Engineer: The target is the transposase IS204/IS1001/IS1096/IS1165 helix-turn-helix domain-containing protein from Candidatus Brocadiaceae.

Target sequence: MSKTFYDSETKRARDLSSGSFRISVEFEYRRVFCKKCNAVKVETLSWLASNIRYTKRYERYIGRLCRELTIKRVVELERLSWYQVRQIEINYMHELVGRLGKITRHLR

Starting minibinder: DREKRRRFIRAVERFLRKRGTSATVETLIEILADLKTLFGSENQIVRIVIEFDGEELYFPSVNSPAAFEKFVTEFENALRELAEELER

Predicted structure:
Amino acid sequence: MSKTFYDSETKRARDLSSGSFRISVEFEYRRVFCKKCNAVKVETLSWLASNIRYTKRYERYIGRLCRELTIKRVVELERLSWYQVRQIEINYMHELVGRLGKITRHLR
Amino acid sequence: DREKRRRFIRAVERFLRKRGTSATVETLIEILADLKTLFGSENQIVRIVIEFDGEELYFPSVNSPAAFEKFVTEFENALRELAEELER
Repeated sequence: MSKTFYDSETKRARDLSSGSFRISVEFEYRRVFCKKCNAVKVETLSWLASNIRYTKRYERYIGRLCRELTIKRVVELERLSWYQVRQIEINYMHELVGRLGKITRHLR
Repeated sequence: DREKRRRFIRAVERFLRKRGTSATVETLIEILADLKTLFGSENQIVRIVIEFDGEELYFPSVNSPAAFEKFVTEFENALRELAEELER
């Protein structure tokens, strides 16, 4: 099987902090040419959120904080912008509502 | 090169001295152990960046979960040796 490498860029995703230590993961954001699709595609990473600035687990953590704290407080704690926190919150709530809809469908 | 390696070593030494050497060693080991659960089995080139107090530590790149585990083991041993040297 021949997958043609198209290009890559180095990107950085923020991951869960450990106390005062802030942790990021630098990775190759890779595109490949898929012969079956005759198209350029981005290779996916299982640990990376759809917004590649964050790992999935970091987005979930921020989303959980937003259930307990105001966005302003999360901004202060995590040193993110208000816009970044708001976008993470929206994505988290959409995923949460989607999962709950599936569960309740089976009950009703 | 040699200058980048020297800067990395000095940054590690500062981390070890800043919060008490033993506590900092344990924290770094815990961070690396936790990161093993993140990557799963995917082969991908990644580099861990840890920031403390405005200073960044860039770790060596790894391209597989096995390479990451080997790096963590070797680095843990090296950290403990460095901590003992610094606490004389």

Analyst: All structures and binding outcomes here are computed predictions, not assay measurements.

Engineer: The first trial makes the binder substitutions F15Y and E51D. Helix residue F15 rests against target F21, while strand residue E51 forms a backbone hydrogen bond and a salt bridge with target R22. What happens?

Analyst: It is a predicted loss, so the starting design remains the reference, the best design so far. Both new residues keep those interactions, and D51 also packs against target R22. The contacts don't explain the loss, and neither substitution can be singled out.

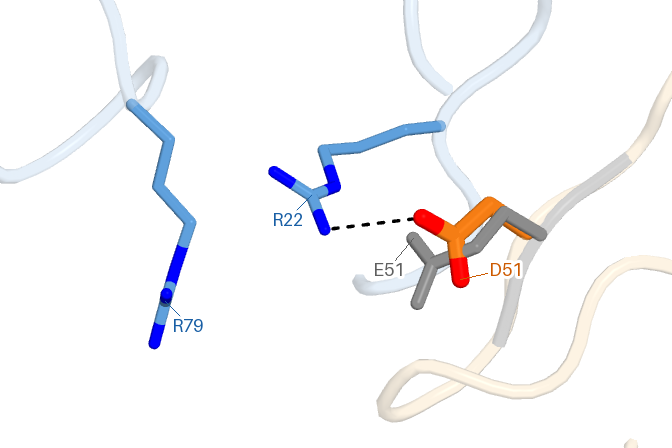
E51D near target R22 and R79, with the old side chain gray, the new one orange and target residues blue. These views use one predicted model apiece and draw its polar contacts as dashes; only those that persist from model to model count as bonds in the text.

Engineer: What about T24E? This threonine, in the binder's second helix, also touches target F21.

Analyst: The predicted effect is negative. The glutamate reaches target S18, G19 and S20, but the pose shifts. Binder T27 and I31 leave target F21, and binder L35 leaves target I23. New contacts elsewhere probably fail to replace that hydrophobic packing.

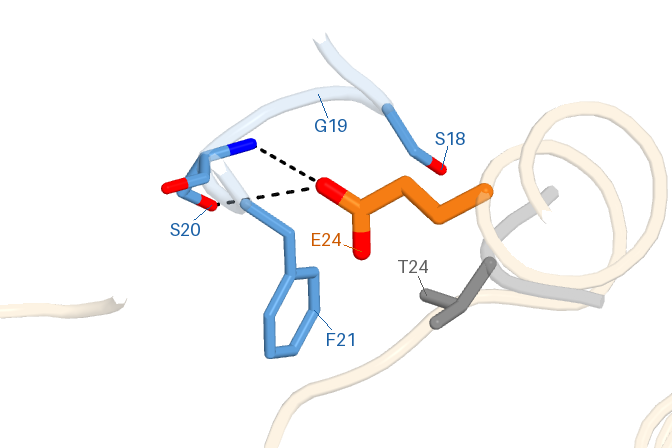
T24E with target S18, G19, S20 and F21, the old binder overlaid on the new pose.

Engineer: And I45R, where a loop isoleucine only grazes target E26, F27 and E28?

Analyst: That brings a predicted gain and becomes the reference. The arginine lies against target E28, and their backbones form a hydrogen bond. This plausibly extends the pairing between the binder's first strand and the target's strand.

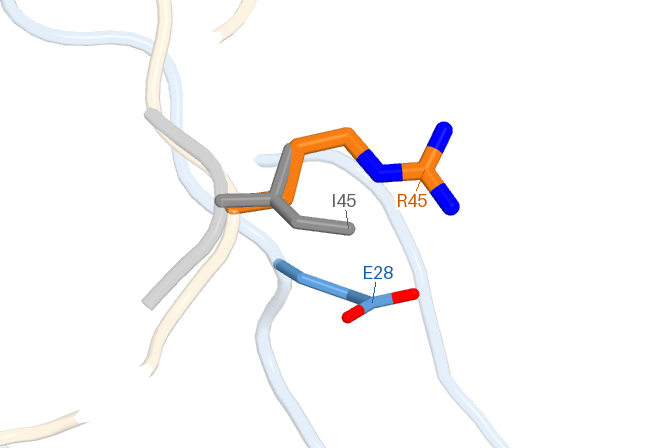
I45R beside target E28.

Engineer: L16M changes a first-helix leucine with no consistent target contact. Does it matter?

Analyst: Yes, it gives a predicted loss. Methionine makes no lasting contact either. Binder E42 gains a hydrogen bond to target W47, but binder D34 loses its salt bridge to target R57, suggesting an indirect cost.

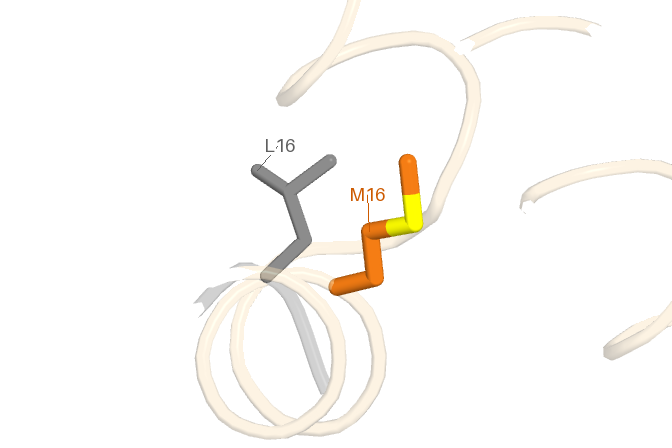
L16M, with no target residue near enough to draw.

Engineer: Binder loop residue E42 touches target L45 and S46, hydrogen bonding to the serine's backbone and side chain. How does E42D fare?

Analyst: The prediction is about level, so the reference stays. Aspartate keeps those hydrogen bonds and sits against target L45 and W47. The shorter side chain apparently reaches far enough.

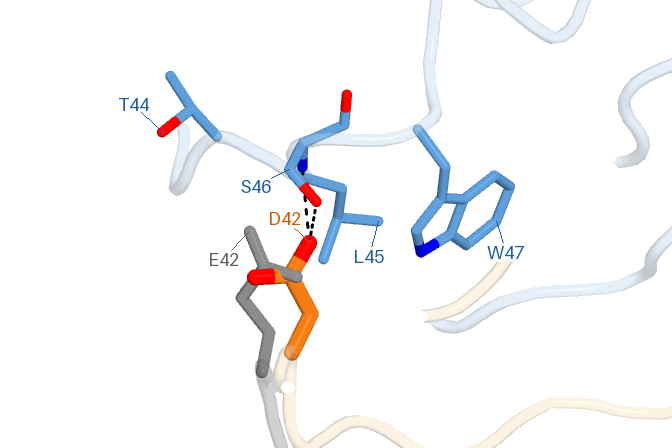
E42D with target T44, L45, S46 and W47.

Engineer: In the binder's first strand, R47 packs against target E26, pairs with its backbone and forms a salt bridge with it. What does R47E do?

Analyst: It produces a predicted loss. The backbone bond survives, but a negative charge now sits close to target E26. Trading attraction for repulsion is the likely cause.

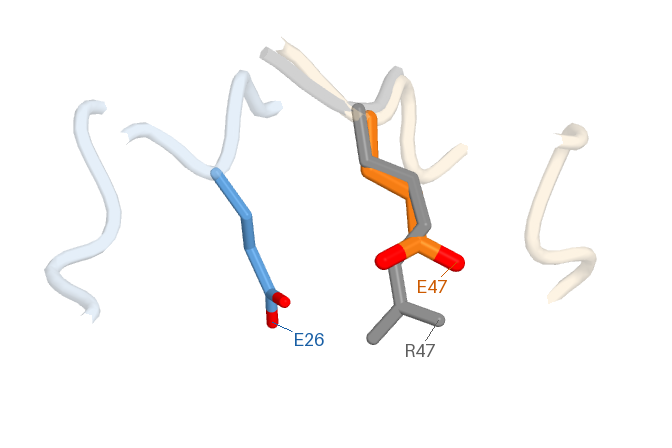
R47E beside target E26.

Engineer: Next, L16M comes with E51A. Binder L16 has no regular partner, and in this reference E51 holds target R22 only through the backbone.

Analyst: Their predicted effect is negative. Alanine keeps the backbone bond, methionine stays unengaged, and binder E42 loses its packing with target L45. Since L16M is unfavorable alone, alanine need not be responsible.

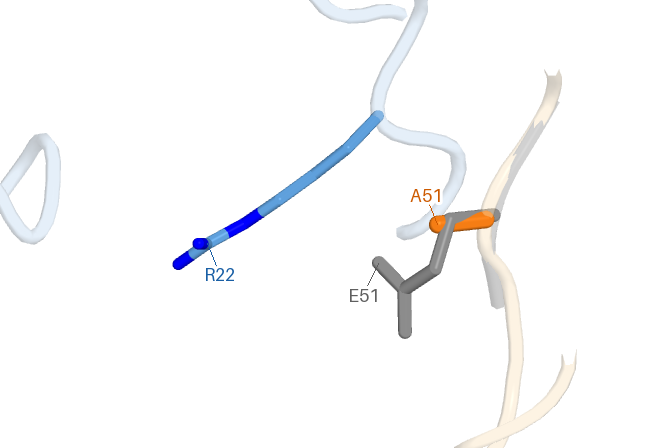
E51A beside target R22.

Engineer: How about T27R with V49I? Helix residue T27 touches target F21. Strand residue V49 meets target R12 and E26 and pairs with the backbone of target S24.

Analyst: Predicted binding hardly moves, and neither is kept. The arginine contacts target S18 instead of F21, while isoleucine retains target R12 and S24 but drops E26. The preserved strand pairing may explain the tolerance.

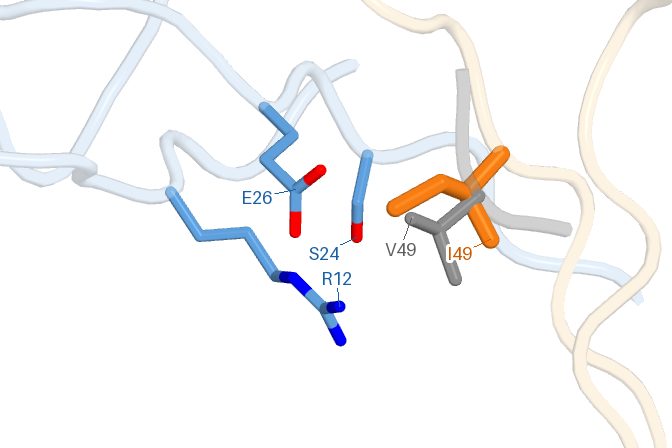
V49I with target R12, S24 and E26.

Engineer: Suppose V49I comes with E42D, changing that same valine and the glutamate touching target L45 and S46?

Analyst: The predicted effect is neutral, leaving the reference in place. Aspartate still hydrogen bonds to target S46, and isoleucine to the backbone of target S24. These conservative substitutions seem to preserve what matters.

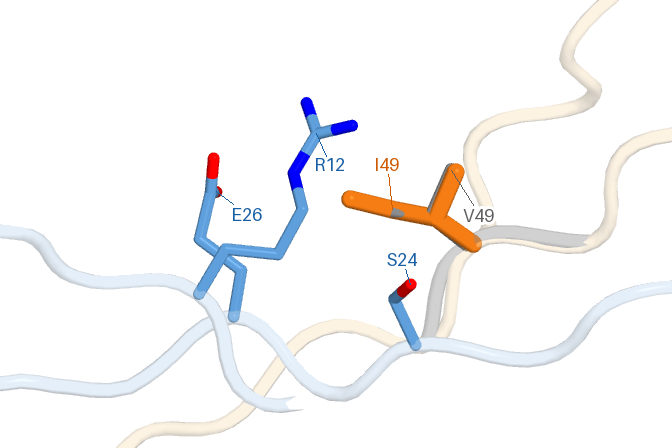
V49I near target R12, S24 and E26.

Engineer: Now I31M and E42I. From the second helix, binder I31 contacts target S18, F21 and I23, while binder E42 supplies the hydrogen bonds to target S46.

Analyst: This pair is a predicted loss. Methionine misses target F21, and the new isoleucine touches target W47 but has no polar side chain for the serine. Other packing against target F21, V25 and R57 also disappears. Either substitution could be loosening the fit.

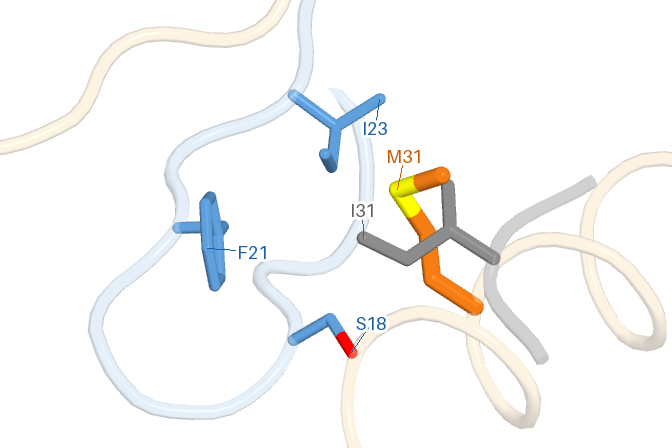
I31M with target S18, F21 and I23.

Engineer: What of F15V with R45E? Binder F15 leans on target F21, and binder R45 has its packing and backbone bond with target E28.

Analyst: There is little predicted change, and the reference stands. Valine still touches target F21, now joined by binder L28. The glutamate only brushes the target strand, and binder Y58 loses its hydrogen bond to target R12. The added packing may offset these losses, but the effects can't be separated.

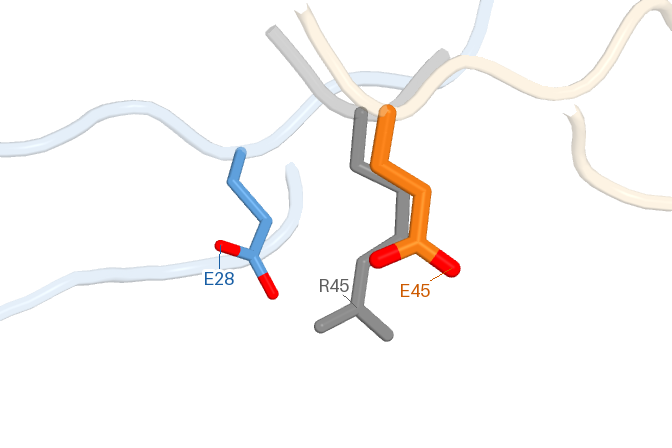
R45E beside target E28.

Engineer: And E51N alone, where the glutamate pairs with the backbone of target R22?

Analyst: It comes out about even in the prediction and isn't adopted. Asparagine keeps that bond, as might be expected for an interaction between main-chain atoms.

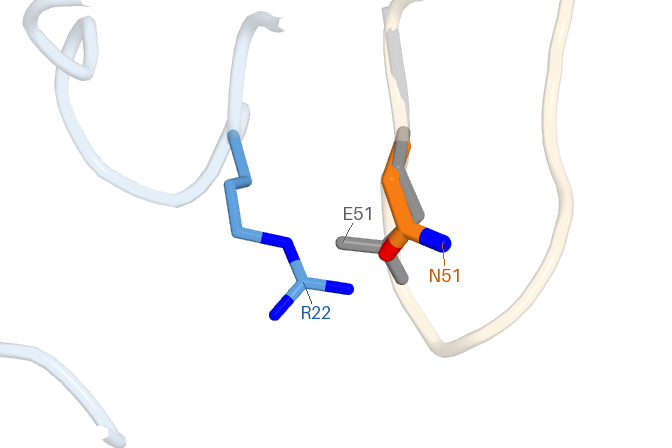
E51N beside target R22.

Engineer: T27F and E51Y put aromatic rings at binder positions contacting target F21 and R22, respectively. What follows?

Analyst: A large predicted loss. The phenylalanine meets target S18 rather than F21. Tyrosine keeps the backbone bond and lies against target R22, while binder V49 loses target E26. Added bulk may disturb the fit, though neither ring is tested alone.

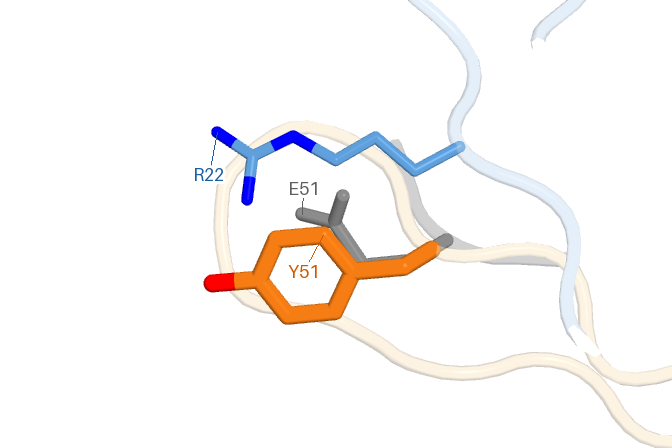
E51Y beside target R22.

Engineer: E42Q removes the charge from the binder residue that touches target L45 and hydrogen bonds to target S46. What is the effect?

Analyst: Essentially none is predicted, so glutamate stays. Glutamine keeps target L45 and bonds to the backbones of target T44 and S46. Hydrogen bonding seems more important here than charge.

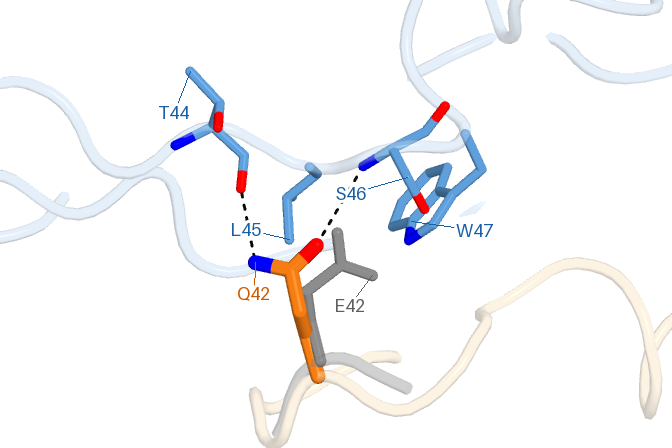
E42Q with target T44, L45, S46 and W47.

Engineer: Then R47D with E51W, replacing the arginine that salt bridges to target E26 and the glutamate paired with target R22?

Analyst: The predicted effect is strongly negative. Both backbone bonds persist and tryptophan rests on target R22, but aspartate puts like charge beside target E26. Binder E42 also loses its bond to the backbone of target S46. Repulsion probably contributes, as with R47E, though tryptophan's share is unknown.

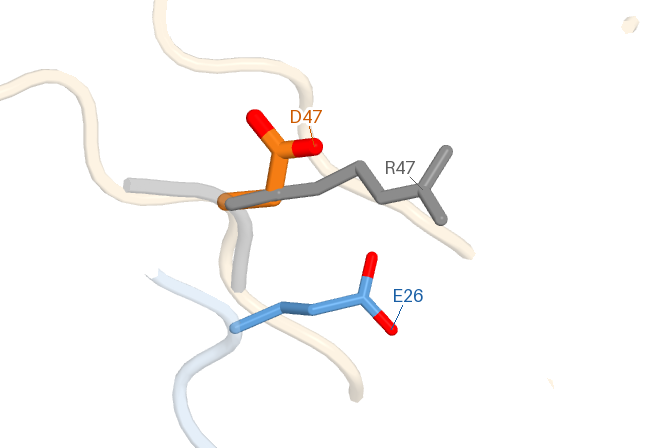
R47D beside target E26.

Engineer: What about R47K with Y58M? The arginine has that salt bridge to target E26, and the tyrosine, in the binder's second strand, hydrogen bonds to target R12.

Analyst: Together they give a predicted loss. Lysine keeps the packing and backbone bond but lacks the salt bridge, while methionine scarcely reaches target R12. Neighboring packing on target V25 and E26 thins too. Either missing polar interaction could matter, so positive charge alone may not suffice.

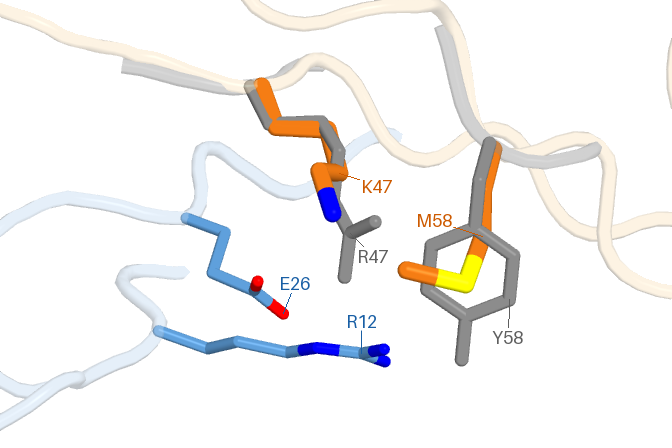
R47K and Y58M with target R12 and E26.

Engineer: How does E51W fare with F52N? The glutamate pairs with target R22, and its strand neighbor F52 sits against target S20 and F21.

Analyst: The predicted effect is positive, and both enter the reference. Tryptophan keeps the backbone bond and packs along target R22. Asparagine still touches target F21 and adds hydrogen bonds to the backbone and side chain of target S20. Binder L38 also picks up target T55. An amide may suit the serine better than a nonpolar ring does, but the credit belongs to the pair.

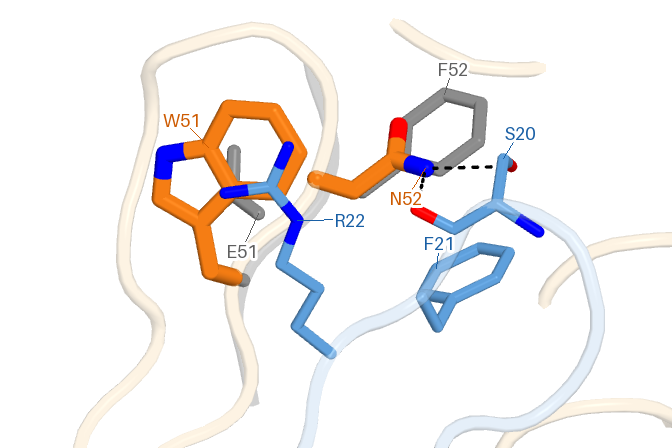
E51W and F52N with target S20, F21 and R22.

Engineer: Which design is best overall?

Analyst: The one carrying I45R, E51W and F52N, a predicted gain over the start with a confidently modelled interface.

Final sequence: DREKRRRFIRAVERFLRKRGTSATVETLIEILADLKTLFGSENQRVRIVIWNDGEELYFPSVNSPAAFEKFVTEFENALRELAEELER

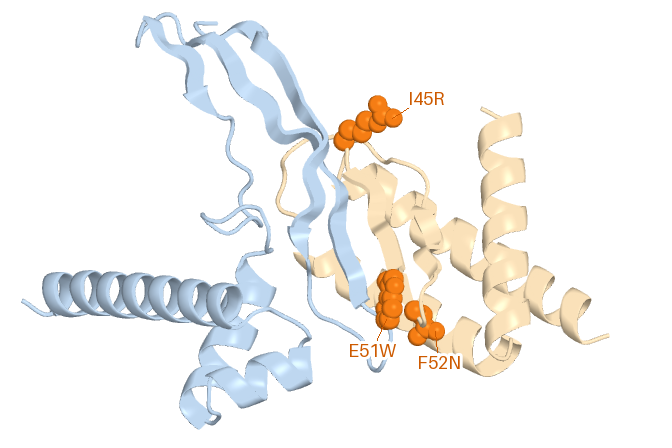
The final complex, with the target pale blue, the binder pale orange and side chains differing from the start as orange spheres.

Engineer: What does this target want from a binder?

Analyst: The predictions favor a strand whose positions 47, 49 and 51 pair with the backbones of target E26, S24 and R22. Arginine is preferred at binder 47, valine or isoleucine fits at 49, and tryptophan at 51 works together with asparagine at 52. Arginine improves on isoleucine at binder 45, although glutamate is tolerated alongside F15V.

They also favor hydrophobic cover over target F21, I23, V25 and W47, supplied by binder residues including F15, I31, L35 and F39. Binder 42 suits a side chain that can hydrogen bond to target S46. The best model retains polar links from binder D34 to target R57, and from binder E56 and Y58 to target R12.

The predictions argue against acidic residues at binder 47, glutamate at 24, methionine at 16, and the combinations F15Y with E51D, I31M with E42I, R47K with Y58M and especially T27F with E51Y.